Researcher: The target is a secreted protein from Mycobacteriaceae: MRPARILAAATLMAATGFGGLGTAATAGATTKEEVAVNGTFRVTSIGDWAQTNDQYHGEPTVYQTWTISSSCITFQECHGTVTSDQGWSAPLYMNDGMMWKVRRNVPNWEHCEDGTAFTGEQTYYFYPVDTNGEYKLGSPVMAGKDKTFGPSGACGQNQWLDIAMPLRLDRLA

The starting minibinder is: MSEATERIRRIIERLQEEAREEGRPAALFPSELEAFLENAGRPEPETNVRALEAFFGVPFDPEDREELLRLFREVRAER

Modeller: All structures and binding effects here are computed, and none has been tested experimentally.

Researcher: Does changing G to Q at position 57, with V to I at 58, hurt the binder's binding?

Modeller: Yes, predicted binding falls sharply. In this binder loop, G57 only grazes target R168 and V58 has no lasting contact. The variant has no reliable pose. The loop may need glycine's flexibility, but neither substitution is isolated.

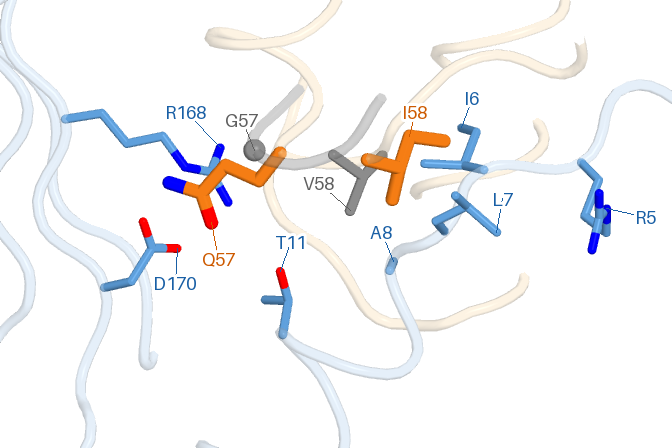
G to Q at 57 and V to I at 58, overlaid on the earlier pose near target R168 and D170, with old side chains gray, new ones orange and target residues blue. Each close-up shows one of several predicted models, with close polar atoms joined by dashes; some don't hold up in repeat predictions, and the text doesn't count them.

Researcher: Would R to Y at position 50 make the binder better?

Modeller: Probably not; it is predicted to be far worse. R50, in the binder's third helix, forms a salt bridge with target D48. Tyrosine lacks the positive charge, which may explain why no dependable pose emerges.

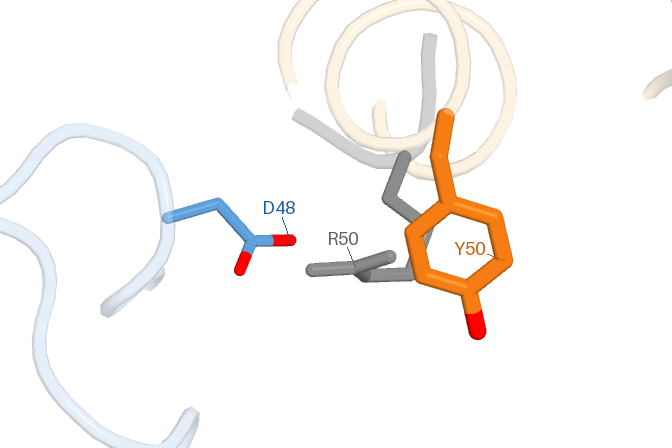
R to Y at 50, with target D48.

Researcher: Does F to Q at position 55 make this binder stickier?

Modeller: No, it is modelled as far less sticky. F55, also in the third helix, rests against target I46 and P166 and hydrogen-bonds to R168 through its backbone. The variant cannot be placed confidently; polar glutamine probably suits this greasy patch poorly.

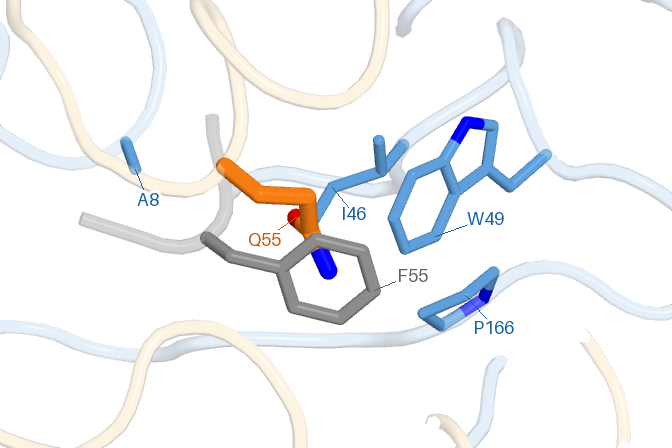
F to Q at 55, with target I46, W49 and P166.

Researcher: Would F to L at position 55 be considered affinity-maturing?

Modeller: No, predicted affinity stays flat, so the starting design stands. Leucine keeps target I46 and R168 but trades P166 for W49. The pose shifts, bringing binder L52 against W49 and parting binder P25 from target T131.

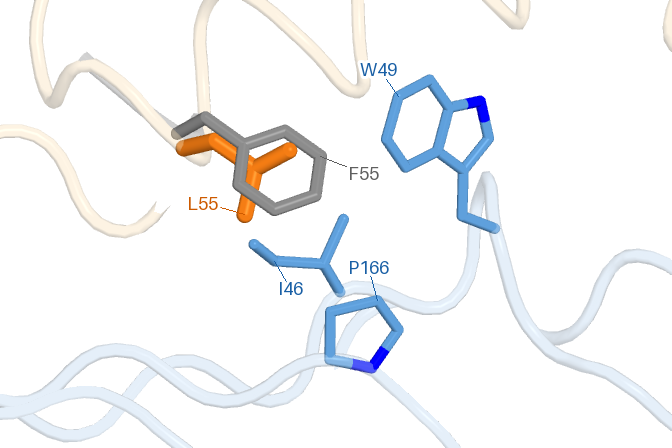
F to L at 55, with target I46, W49 and P166.

Researcher: Say whether F to I at position 36, with G to L at 57, hurts or helps.

Modeller: It hurts predicted binding badly, leaving no reliable pose. F36, in the binder's second helix, lies against target W49, while binder G57 skims target R168. Losing the aromatic ring, the glycine or both could be responsible.

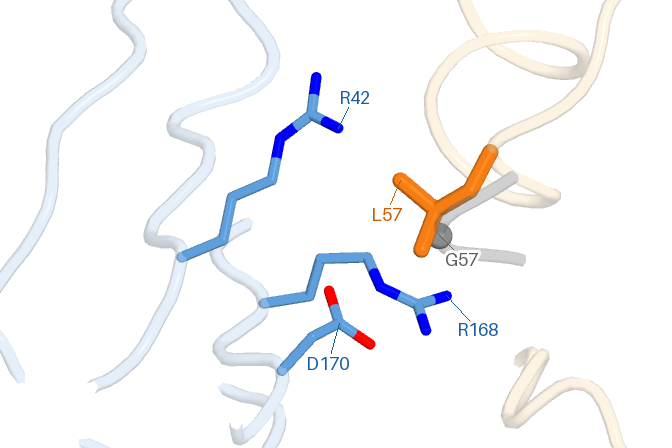
G to L at 57, with target R168 and D170.

Researcher: Does F to M at position 29, with T to R at 47, hurt binding?

Modeller: No, it is predicted to help greatly, giving the best design so far. The pose shifts, and binder loop residue 29 leaves target V129, G133 and A143 for Y127. In the third helix, T47 merely touches target D48; arginine adds a salt bridge to it, contact with G58 and a hydrogen bond to E59's backbone. Binder R20 also bonds to target N132, and binder A27 meets target A143. The charge pairing plausibly helps, but neither substitution can take sole credit.

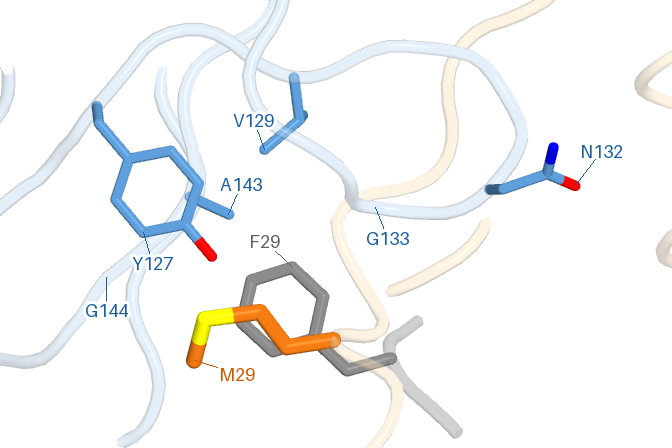
F to M at 29, with target Y127, V129, G133 and A143.

Researcher: Would F to L at position 55 make this new design better?

Modeller: Probably, yes; predicted binding improves, and leucine is kept. Again it trades target P166 for W49, which binder L52 also reaches. Binder M29 moves from target Y127 to G133. The same substitution is neutral in the starting design, so its value apparently depends on the surrounding interface.

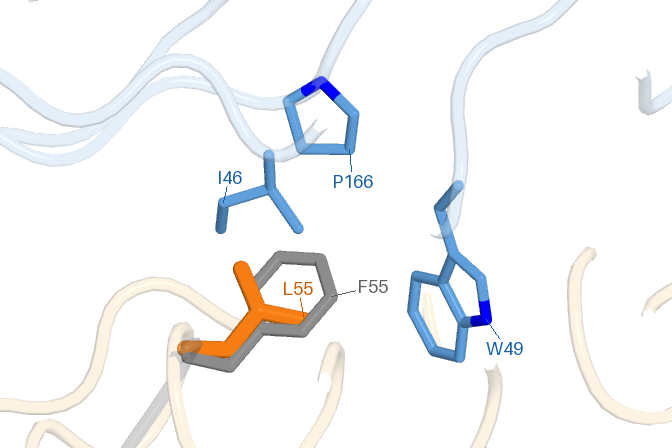
F to L at 55, with target I46, W49 and P166.

Researcher: Does A to R at position 27 make the binder stickier?

Modeller: No, it is expected to be much less sticky. This binder loop alanine nestles against target A143 and R168, whereas arginine keeps only A143. A long, positive side chain probably fits poorly beside the target's own arginine.

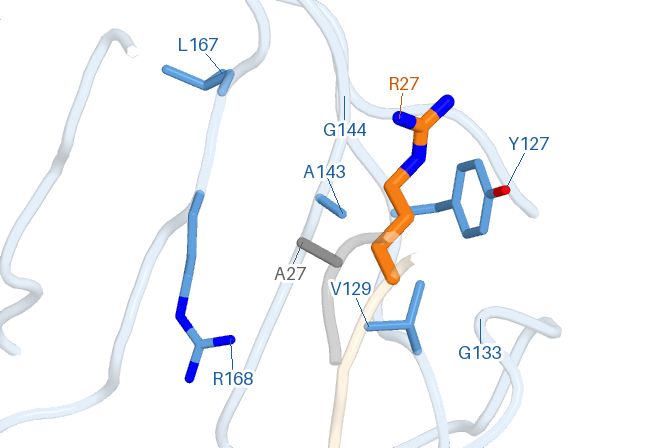
A to R at 27, with target A143 and R168.

Researcher: Would A to K at position 26, with G to D at 57, mature affinity?

Modeller: No, computed affinity erodes severely, with no trustworthy pose. In the binder's loops, A26 shares a backbone hydrogen bond with target D130, and G57 brushes target R168. Every trial replacing G57 has fared badly, which casts suspicion there, though always alongside another substitution.

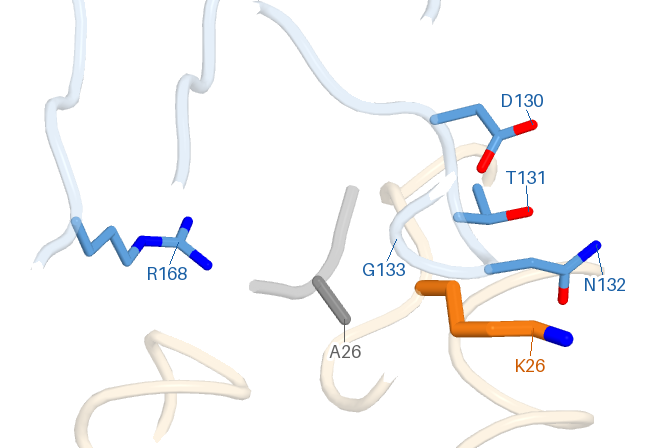
A to K at 26, overlaid on the earlier pose near target D130, T131 and N132.

Researcher: Say whether R to S at position 47, with L to Y at 55, hurts or helps.

Modeller: It hurts greatly in the prediction. Serine still touches target D48 but loses the salt bridge and G58. Tyrosine trades target W49 for P166, and binder A27 leaves target A143. The lost charge is a likely contributor, though this trial cannot apportion the damage.

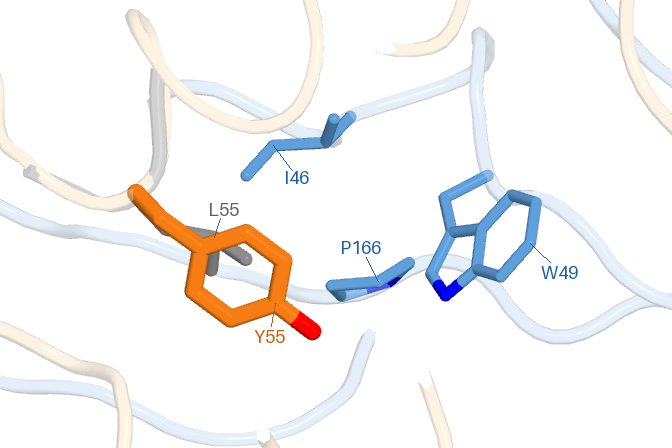
L to Y at 55, with target I46, W49 and P166.

Researcher: Does R to K at position 42 hurt binding?

Modeller: No, predicted binding is essentially unchanged, and arginine stays. Either residue in this binder loop only grazes target Y56, and both are positive, so little changes chemically.

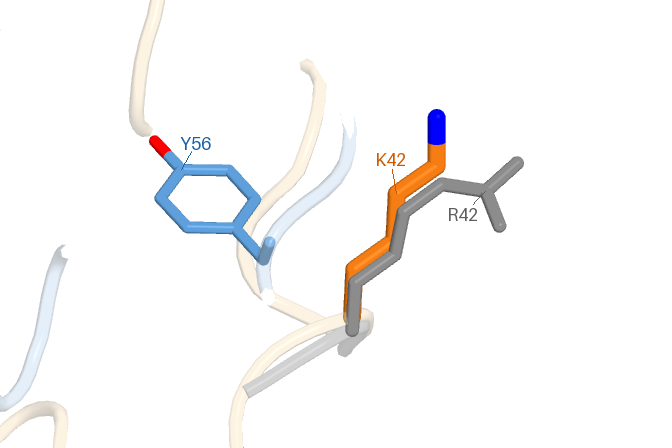
R to K at 42, with target Y56.

Researcher: Would M to S at position 29 make the binder better?

Modeller: Probably, yes; it is predicted to bind better and becomes the best design so far. Serine retains the contact with target G133, while binder P30 and R42 settle against target N132 and Y56, respectively. A smaller side chain may let the loop sit closer.

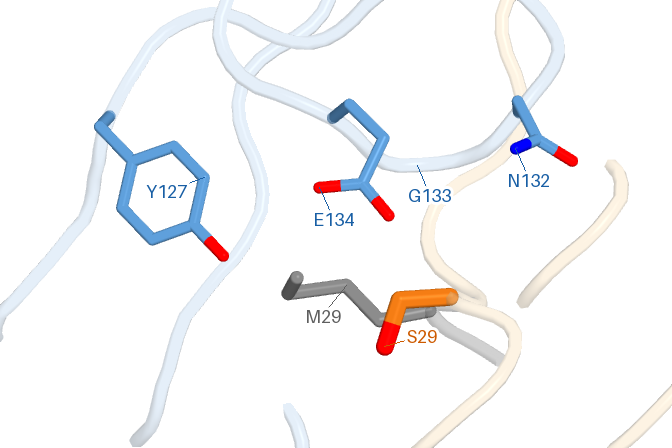
M to S at 29, with target Y127, N132 and G133.

Researcher: Does L to M at position 55 make it stickier?

Modeller: No, it is modelled as about equally sticky, so leucine stays. Methionine keeps target I46, W49 and R168 and adds P166, while binder A27 loses target A143. Another flexible, nonpolar side chain seems to serve equally well.

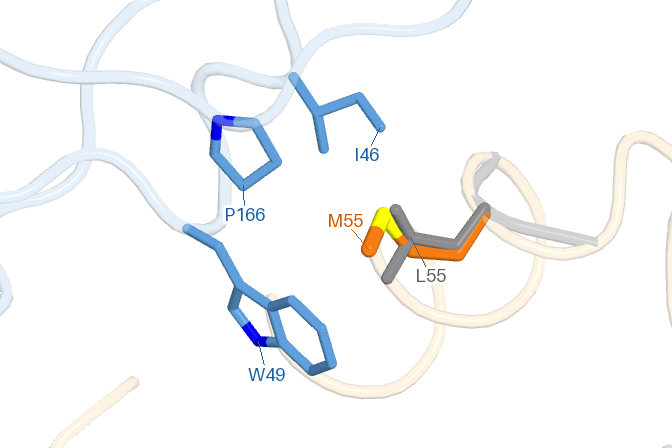
L to M at 55, with target I46, W49 and P166.

Researcher: Would A to K at position 26, with N to Y at 39, be affinity-maturing?

Modeller: No, predicted affinity stays flat, and neither is kept. Lysine retains the backbone bond to target D130, loses that to G133, touches T131 and bonds to N132's backbone. In the binder's second helix, tyrosine leans on target Y56, which asparagine hardly reaches. Tolerance of K26 here points further toward D57 as the earlier problem.

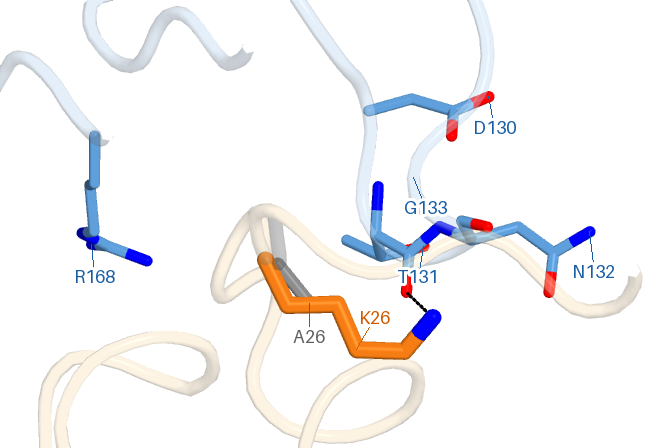
A to K at 26, with target D130, T131, N132 and G133.

Researcher: Say whether L to Y at position 55 alone hurts or helps.

Modeller: It hurts predicted binding. Tyrosine keeps leucine's contacts and adds target P166, but binder A27 loses target A143 and R168. The bulky, hydroxyl-bearing ring may unsettle that part of the interface.

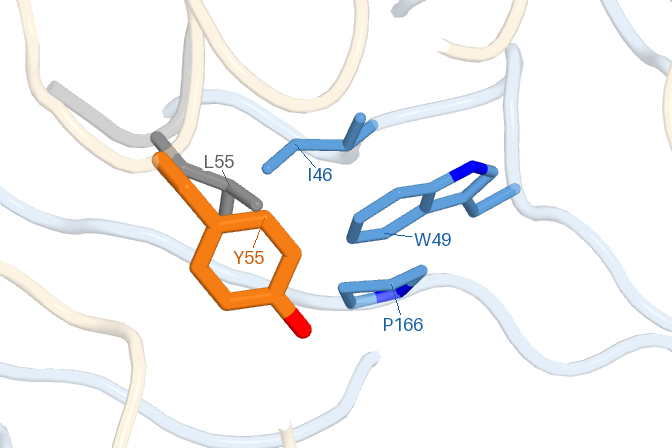
L to Y at 55, with target I46, W49 and P166.

Researcher: Does P to F at position 43 hurt binding?

Modeller: Yes, modelled binding weakens. This binder loop proline sits against target W49 and Y56. Phenylalanine keeps both and adds D48, so the contacts don't explain the decline. Proline's rigidity may matter.

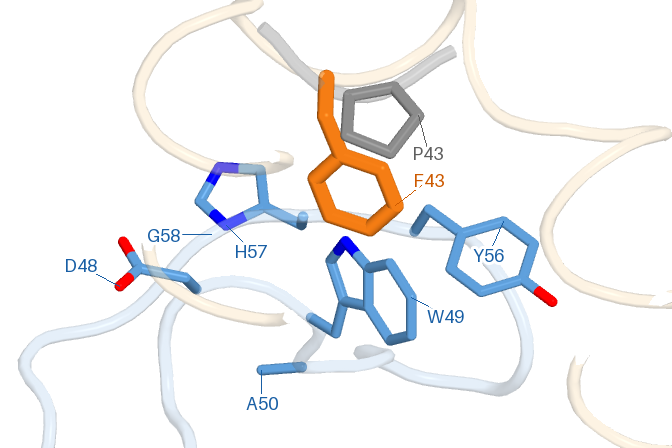
P to F at 43, with target D48, W49 and Y56.

Researcher: Would L to T at position 28 make the binder better?

Modeller: Probably not; predicted binding looks unchanged, and leucine stays. In the binder's loop, L28 skims target N132 and G133. Threonine gains a backbone hydrogen bond with G133, but binder A26 and S29 lose their hold on that residue, perhaps cancelling the gain.

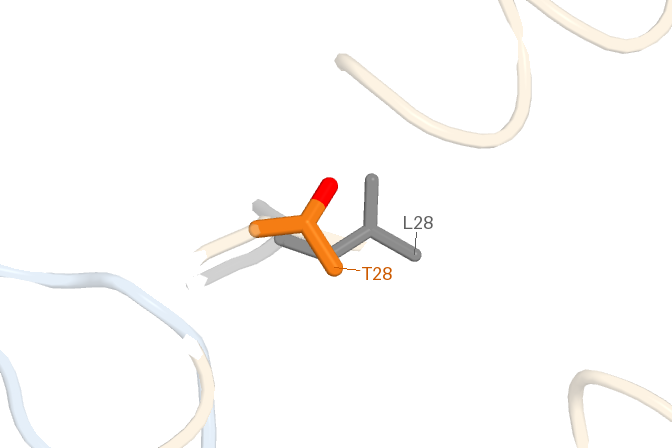
L to T at 28, with no target residue close enough to draw.

Researcher: Which design is best overall?

Modeller: The one with F to S at 29, T to R at 47 and F to L at 55. It has a confidently modelled interface and is predicted to bind far better than the start: MSEATERIRRIIERLQEEAREEGRPAALSPSELEAFLENAGRPEPERNVRALEALFGVPFDPEDREELLRLFREVRAER

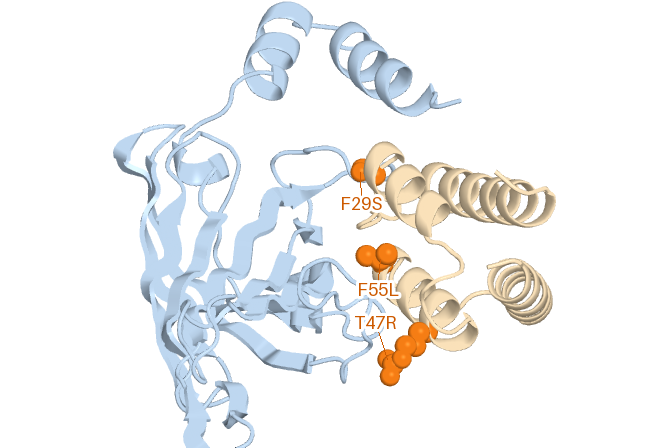
The whole final complex, with the target pale blue, the binder pale orange and side chains differing from the start as orange spheres.

Researcher: What does this target want from a binder?

Modeller: The predictions favor arginines at binder positions 47 and 50, paired with target D48, and nonpolar cover for target I46 and W49. Leucine or methionine suits binder position 55, with F36, P43, A51, L52 and A54 completing that cover and N48 hydrogen-bonding to target W49. They also favor small residues at binder positions 27 and 29, in a loop whose backbone bonds to target D130, G133 and R168.

They disfavor glutamine or tyrosine at binder position 55, tyrosine at 50, arginine at 27 and phenylalanine at 43. Keeping binder G57 also looks prudent, although that evidence comes only from paired substitutions.